Biochemist: A tryptophan on one strand of our target, a bacterial AlpA family transcriptional regulator, meets both chains of an antibody Fv.

The target sequence is: MKYKNTFDEEDRLLKTSDITQIIGLTQKTVHTMIVANNFPPPDWVNPDNSYKYWWKSTIYKYFNKKETLIS

The starting Fv is: VH: QVQLVQSGAEVKKPGSSVKVSCKASGYNFNTSYISWVRQAPGQGLEWIGGIDLKIDSINYNAKFQGRVTITVDKSTTTAYMELSSLRSEDTAVYFCARTDPEHGPAAMDVWGQGTTVTVSS VL: DIQMTQSPSSLSASVGDRVTITCKASQRIDNLLAWYQQKPGKAPKFLIYAASALQSGVPDRFSGSGSGTDFTLTISSLQPEDFATYFCQQIISVPLTFGQGTKLEIK

This is the structural model for those sequences.
């Protein structure tokens, strides 16, 4: 099913450390999910340091929690 | 060859609307981001909004929210930006730009030629 | 919103000069900053992404540096085609925002 949501709040790129603060998982858990291919693909990989980034909206869409937990 | 071609110049009265088109070619339109940016005469660049075509997500600059609508026609690989309730300060060149995730999620690596919109009474 | 402030607003220089343009973000943006060149009547041209990575086809006299909030664009030896307006842009947060521009003029 396609979701047609426009976010009212500022969207931002998040590293894994940022994601832990938003979705309430530990950094160890997020790392495990990435290794197990149970995590959305990154929206961008920084060529300088190989850090993976996701839009906040990508994270919320994947976890299907954004509208319920935030509002 | 990646290309964005925009519709022609427009002269509008205050209170009216304008709809600018941006025809994309030379790449997979459905996996890209399209942003709209404007530049008033002698001024800097101002982001209006954009659409992520992978997930059909639209973001607007709050400055324009309520007056701007971004749409796409995937069958013609064309993006549109409509600005309503025009005022003289909306006089500007309006650009569409492709955002390529490889260069950064918001880096605008290909730009349309610009569409001049003049709002005058 | 993240404000981007460029310095200087304009400068005059001669062919062969070394030029440095600065860009400061009001919030930390890692190295997620792009630089653009714009000539009169033209769309901006993409130069640099991730603060320091040159886009394909950009001469290596252009370089970028910085992370966090303070960034620079350097042109090591100006050429006649480099006289233009330069913009920085943060690419970490929506709304996307640009610096006000730096106009580089021939002396």
């Amino acid at each position: 099913m396609k979701y047609k949501n426009t976010f009212d709040e500022e969207d931002r790129l998040l590293k894994t450390s940022d994601i832990t603060q938003i979705i309430g998982l530990t950094q160890k858990t997020v790392h495990t999910m990435i290794v197990a291919n149970n995590f959305p693909p990154p929206d961008w990989v920084n060529p300088d340091n190989s850090y993976k980034y996701w839009w906040k909206s990508t994270i919320y869409k994947y976890f299907n929690k954004k509208e319920t937990l935030i509002s | 060859q990646v290309q964005l071609v925009q519709s022609g110049a427009e002269v509008k009265k205050p209170g009216s609307s304008v709809k600018v088109s941006c025809k994309a070619s030379g790449y997979n339109f459905n996996t890209s981001y399209i942003s709209w940016v404007r530049q008033a005469p002698g001024q800097g660049l101002e982001w209006i909004g954009g659409i992520d075509l992978k997930i059909d997500s639209i973001n607007y600059n709050a400055k324009f929210q309520g007056r701007v609508t971004i749409t796409v026609d995937k069958s013609t690989t064309t993006a549109y930006m409509e600005l309503s309730s025009l005022r003289s300060e909306d006089t500007a060149v309006y650009f569409c730009a492709r955002t390529d995730p490889e260069h950064g999620p918001a880096a605008m690596d290909v730009w349309g030629q610009g569409t001049t919109v003049t709002v005058s009474s | 919103d993240i404000q981007m402030t460029q310095s200087p607003s304009s400068l005059s220089a001669s062919v062969g000069d070394r030029v440095t343009i600065t860009c400061k973000a009001s919030q930390r943006i890692d190295n997620l900053l792009a630089w653009y060149q714009q000539k009169p009547g033209k769309a901006p041209k993409f130069l640099i992404y991730a603060a320091s990575a040159l886009q394909s086809g950009v001469p290596d006299r252009f370089s970028g540096s910085g992370s966090g909030t303070d960034f620079t664009l350097t042109i090591s030896s100006l050429q006649p085609e480099d006289f233009a307006t330069y913009f920085c842009q943060q690419i970490i947060s929506v709304p996307l925002t640009f610096g006000q521009g730096t106009k580089l003029e021939i002396k």

How do they fit together?

Structural biologist: All structures and binding outcomes here are computed, not measured. Numbering runs sequentially along each chain, without an antibody scheme. That tryptophan, target W44, lies against heavy P105, light L32 and light A50. Light I92 and V94, in CDR-L3, form backbone hydrogen bonds with target L13 and D11, respectively, while CDR-L1 reaches target R12, K15, N46 and Y53.

Biochemist: What does the first step, light R28D, do?

Structural biologist: It scores level with the start, which remains the running best. This CDR-L1 arginine sits near the positive charge of target K15. Aspartate removes that pairing of like charges and keeps the backbone hydrogen bond to target R12, so the repulsion probably costs little.

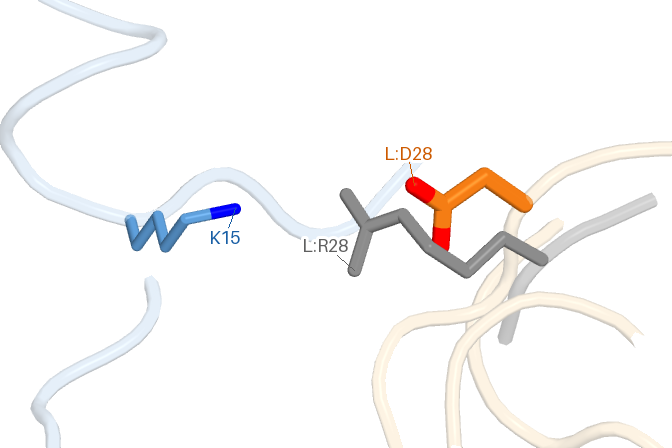
Light R28D is shown near target K15, with the old side chain gray, the new one orange and the target blue. The close-ups each come from a single predicted structure, whose polar contacts are dashed; some don't hold up in repeat predictions, and the text doesn't count them.

Biochemist: What about light I91L, in CDR-L3?

Structural biologist: The modelled interface is about as good as before, and isoleucine stays. It only grazes target L13 and W55, and leucine grazes just L13. These hydrophobic isomers seem interchangeable here.

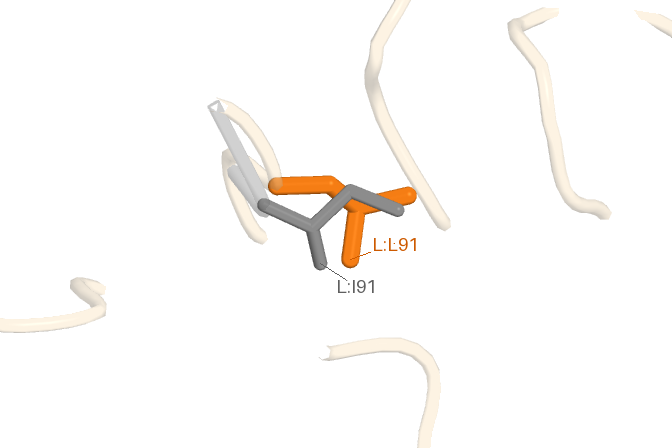
Light I91L is shown, with no target residue near enough to draw.

Biochemist: And light R28S?

Structural biologist: It roughly ties with the running best and is not kept. The pose shifts, and serine merely brushes target R12, without the backbone hydrogen bond or the like charge beside target K15. Those changes may offset each other, or both may matter little.

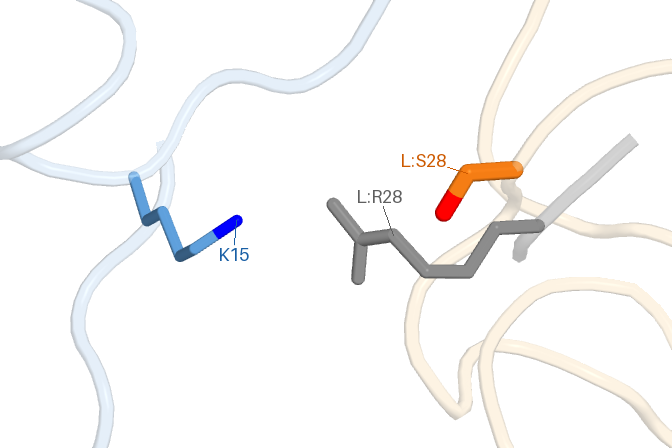
Light R28S is shown beside target K15.

Biochemist: How does light D30Y fare in the same loop?

Structural biologist: It scores below the running best. Aspartate makes a salt bridge with target K15 and a hydrogen bond to target Y53. With tyrosine, the prediction settles on no reliable pose, so its contacts cannot be described.

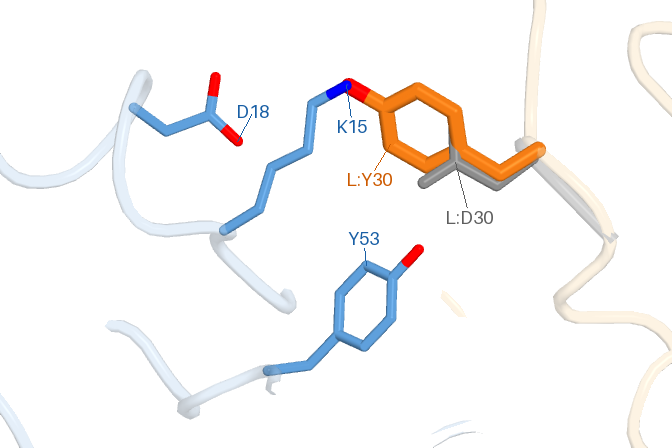
Light D30Y is shown with target K15, D18 and Y53.

Biochemist: And light D30I?

Structural biologist: It also underperforms in silico, so aspartate stays. Again the placement is too uncertain to read. Neither an aromatic nor an aliphatic replacement supplies a negative charge for target K15, which suggests that the carboxylate helps anchor this loop.

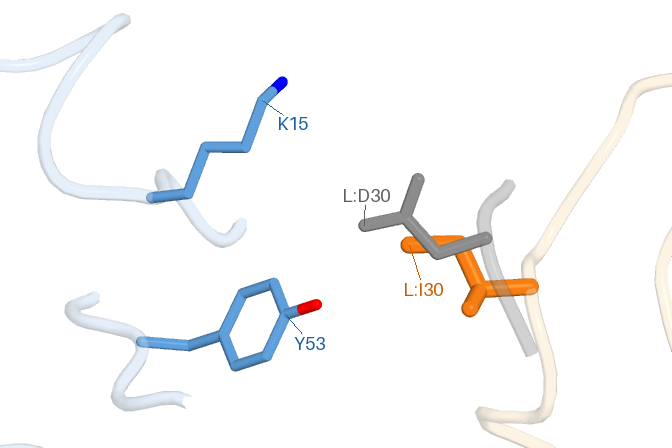
Light D30I is shown with target K15 and Y53.

Biochemist: What happens with light A53Y, in CDR-L2?

Structural biologist: The modelled interface improves, and this becomes the running best. Alanine has no lasting contact, whereas tyrosine rests against P47 and D48 in a target loop and hydrogen bonds to D48. Aromatic rings pair well with proline, so reach and fit plausibly both help. Elsewhere, heavy I55 gains a backbone hydrogen bond to target K61, heavy D52 approaches the like charge of target D43, and light R28 loses its contacts with target R12 and K15.

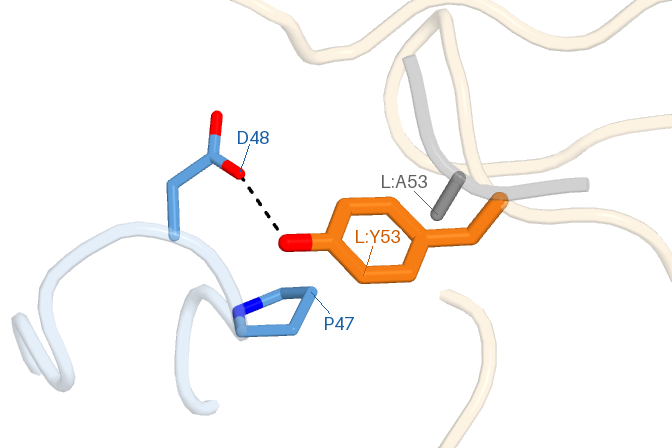
Light A53Y is shown with target P47 and D48.

Biochemist: With that tyrosine in place, what does light I91V do?

Structural biologist: It scores above the running best and is carried forward. The smaller valine skims target L13 and W55 just as isoleucine does. Heavy Q65 gains contact with target Y3, and heavy E102 loses a backbone hydrogen bond to target W44. The contacts do not clearly explain the gain.

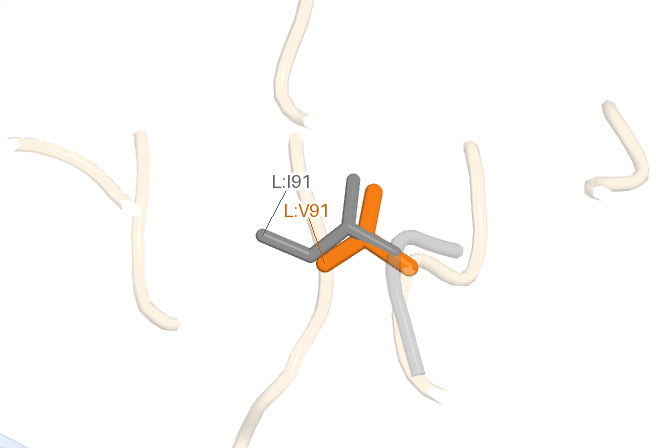
Light I91V is shown, with no target residue within drawing range.

Biochemist: How about heavy N59I, in CDR-H2?

Structural biologist: The modelled interface deteriorates sharply, so asparagine stays. It lightly touches target D11, while isoleucine presses against that residue, perhaps crowding a carboxylate with a surface that cannot hydrogen bond. Heavy I58 gains contact with target Y3 as heavy Q65 loses it, heavy I55 leaves target T58, and light N31 loses its hydrogen bond to target D48.

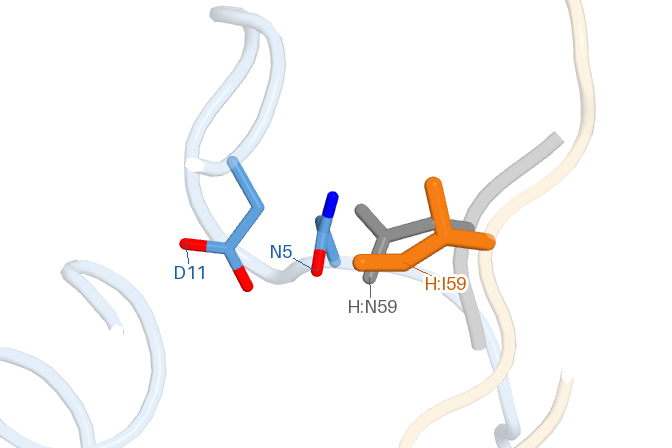
Heavy N59I is shown with target N5 and D11.

Biochemist: What comes of heavy K54Y, also in that loop?

Structural biologist: It scores far below the running best and is dropped. Lysine forms a salt bridge with target D43, whereas tyrosine only brushes target P41. Heavy Q65 also loses target Y3. The missing positive charge is the likely cost, especially with acidic heavy D52 near target D43.

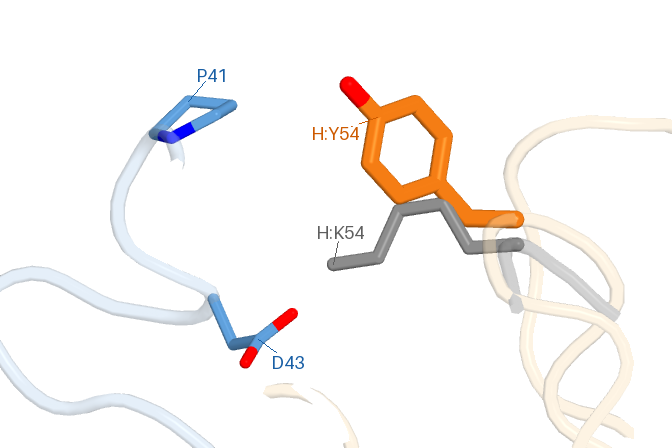
Heavy K54Y is shown with target P41 and D43.

Biochemist: And light P95N, in CDR-L3?

Structural biologist: It underperforms badly in silico, and proline stays. Proline has no steady contact, while asparagine lies against target E10 and hydrogen bonds to it. Light S93 also bonds to target E10, and light I92 gains packing with target L13. But the pose shifts: heavy D52 and K54 leave target D43, breaking the lysine's salt bridge, and heavy I55 leaves target T58. Proline's rigidity may hold a loop shape that lets both chains engage.

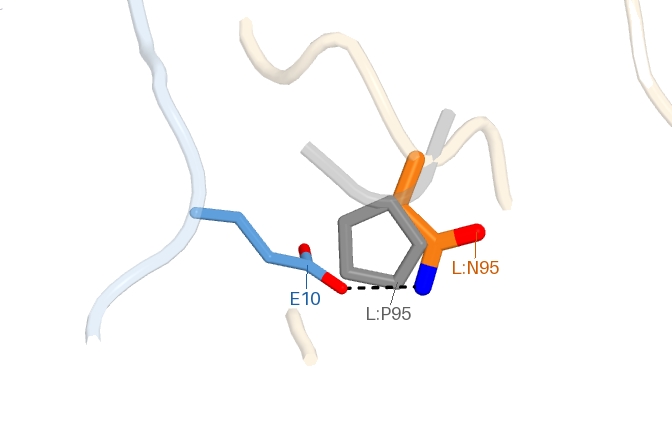
Light P95N is shown beside target E10.

Biochemist: Where does the substitution light Y53S land?

Structural biologist: Far below the running best, so tyrosine is retained. Serine hardly reaches target D48, giving up the hydrogen bond and the packing against target P47 and D48. Heavy Q65 loses target Y3 too. A hydroxyl alone seems insufficient without the ring that carries it out to the loop.

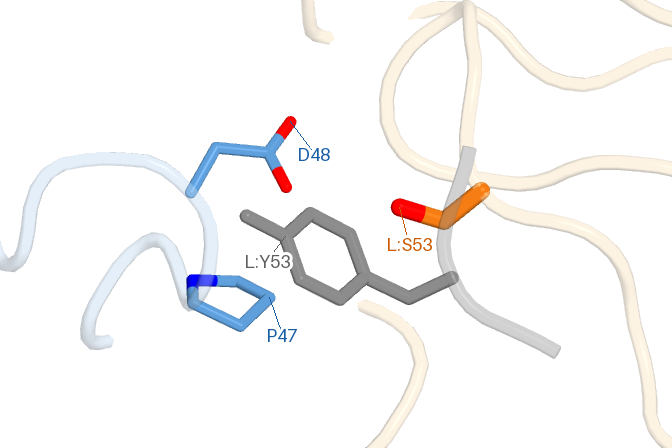
Light Y53S is shown with target P47 and D48.

Biochemist: What does light V94R do in CDR-L3?

Structural biologist: It outperforms the running best in silico and takes its place. Arginine keeps valine's backbone hydrogen bond and packing with target D11, adds a salt bridge to it, and lies against target W55. Its long stem and charged tip appear to suit an aromatic beside an acid. Heavy I58 gains backbone pairing with target N5 and F7, and heavy Y60 meets target T6. Heavy I55 and Q65 lose target T58 and Y3, respectively, and light D1 is no longer near the like charge of target E10.

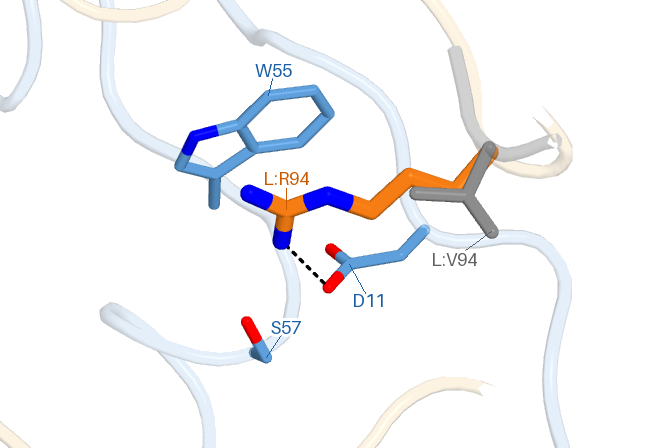
Light V94R is shown with target D11, W55 and S57.

Biochemist: And light R94L at that position?

Structural biologist: The modelled interface deteriorates greatly, so arginine stays. Leucine preserves the backbone bond to target D11 and the packing against target D11 and W55, but not the salt bridge, which points to charge as arginine's advantage. Heavy chain losses may contribute: I55 leaves target S57, I58 loses its backbone bond to target F7, and N59 its hydrogen bond to target D11.

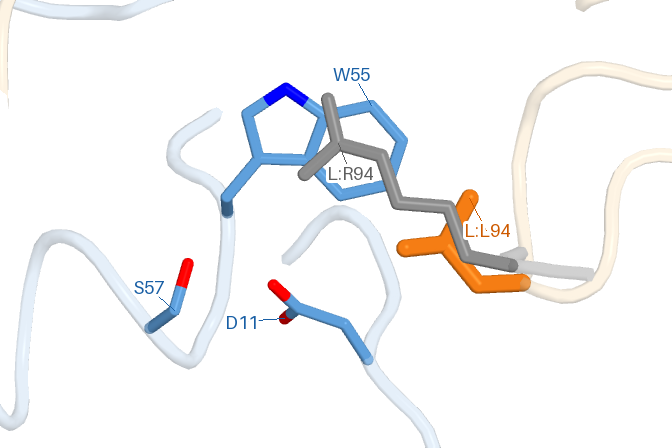
Light R94L is shown with target D11, W55 and S57.

Biochemist: How does heavy I58Q, in CDR-H2, compare?

Structural biologist: It scores below the running best and is set aside. Isoleucine's backbone pairs with the target strand at N5 and F7, while glutamine holds no stable contact. Light S93 gains a bond to the backbone of target D11, but heavy K54, I55 and Y60 lose target D43, S57 and T6, respectively. Since glutamine has the same backbone groups, isoleucine's side chain probably helps position the loop.

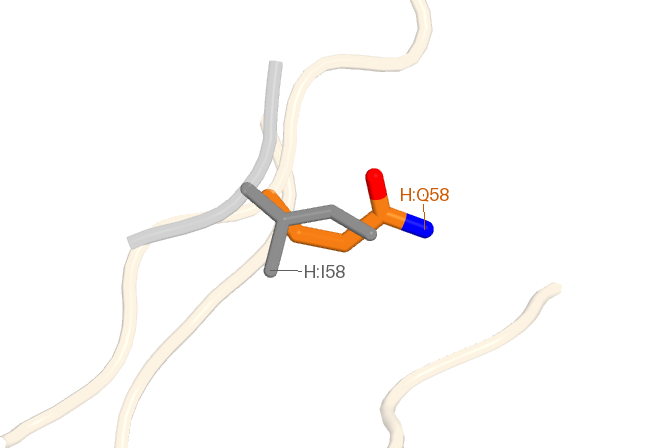
Heavy I58Q is shown with the old binder laid onto the new pose and no target residue close enough to draw.

Biochemist: What about light Y49F, in the framework?

Structural biologist: It scores about even with the running best, which is unchanged. Either ring just skims target P47, so the hydroxyl appears to contribute little.

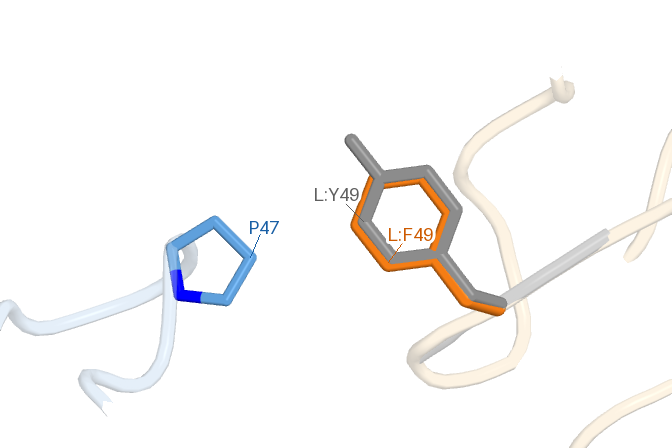
Light Y49F is shown beside target P47.

Biochemist: And heavy S57Y, in CDR-H2?

Structural biologist: It underperforms in silico, and serine stays. Serine sits lightly against target N5, F7 and S57. Tyrosine leans on target S57, but heavy I58 loses its backbone pairing with target N5 and F7, and heavy N59 its hydrogen bond to target D11. Light S93 gains a bond to the backbone of target D11, and light D1 nears the like charge of target E10. The bulky ring may wedge the loop away from the target strand.

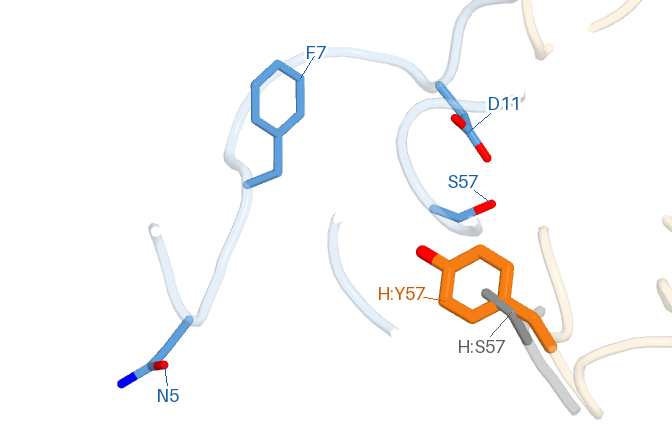
Heavy S57Y is shown with target N5, F7, D11 and S57.

Biochemist: Which variant ranks highest overall?

Structural biologist: The one carrying light A53Y, I91V and V94R. It scores far above the start, and its interface is predicted with moderate confidence.

Its sequence is: VH: QVQLVQSGAEVKKPGSSVKVSCKASGYNFNTSYISWVRQAPGQGLEWIGGIDLKIDSINYNAKFQGRVTITVDKSTTTAYMELSSLRSEDTAVYFCARTDPEHGPAAMDVWGQGTTVTVSS VL: DIQMTQSPSSLSASVGDRVTITCKASQRIDNLLAWYQQKPGKAPKFLIYAASYLQSGVPDRFSGSGSGTDFTLTISSLQPEDFATYFCQQVISRPLTFGQGTKLEIK

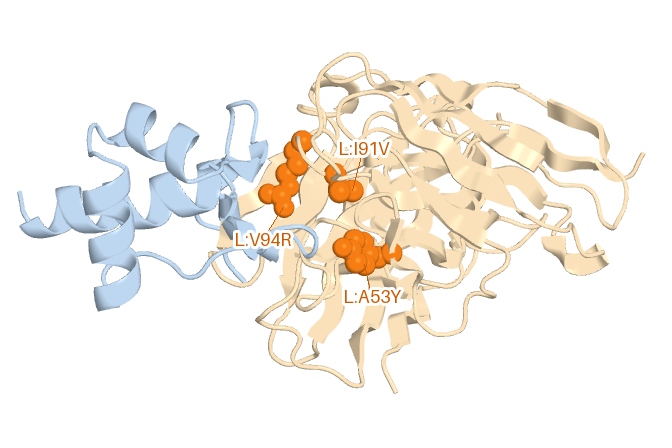
The whole final complex is shown with the target pale blue, the binder pale orange and the side chains that differ from the start as orange spheres.

Biochemist: So what does this target want from a binder?

Structural biologist: The predictions favor a hydrophobic center bordered by matched charges. Heavy P105 and light L32 cover target L13 and W44, with heavy A106 and light A50 also against the tryptophan, although no step varies them. Around that center, they favor aspartate at light 30 for target K15, lysine at heavy 54 for target D43, and arginine at light 94 for target D11 and W55. Polar asparagine at heavy 59 also suits target D11, and tyrosine at light 53 spans the gap to target P47 and D48.

Backbone pairing carries the modelled interface too, through light I92, light R94 and heavy I58. The predictions favor keeping proline at light 95, isoleucine at heavy 58 and a small serine at heavy 57, probably for loop shape and fit, and they prefer valine at light 91 for unclear reasons. Light 28 and 49 tolerate the substitutions tried. What they disfavor is trading a salt bridge for an uncharged side chain, shortening light Y53, putting hydrophobic bulk at heavy 57 or 59, or gaining a local contact while CDR-H2 loses its hold on the target.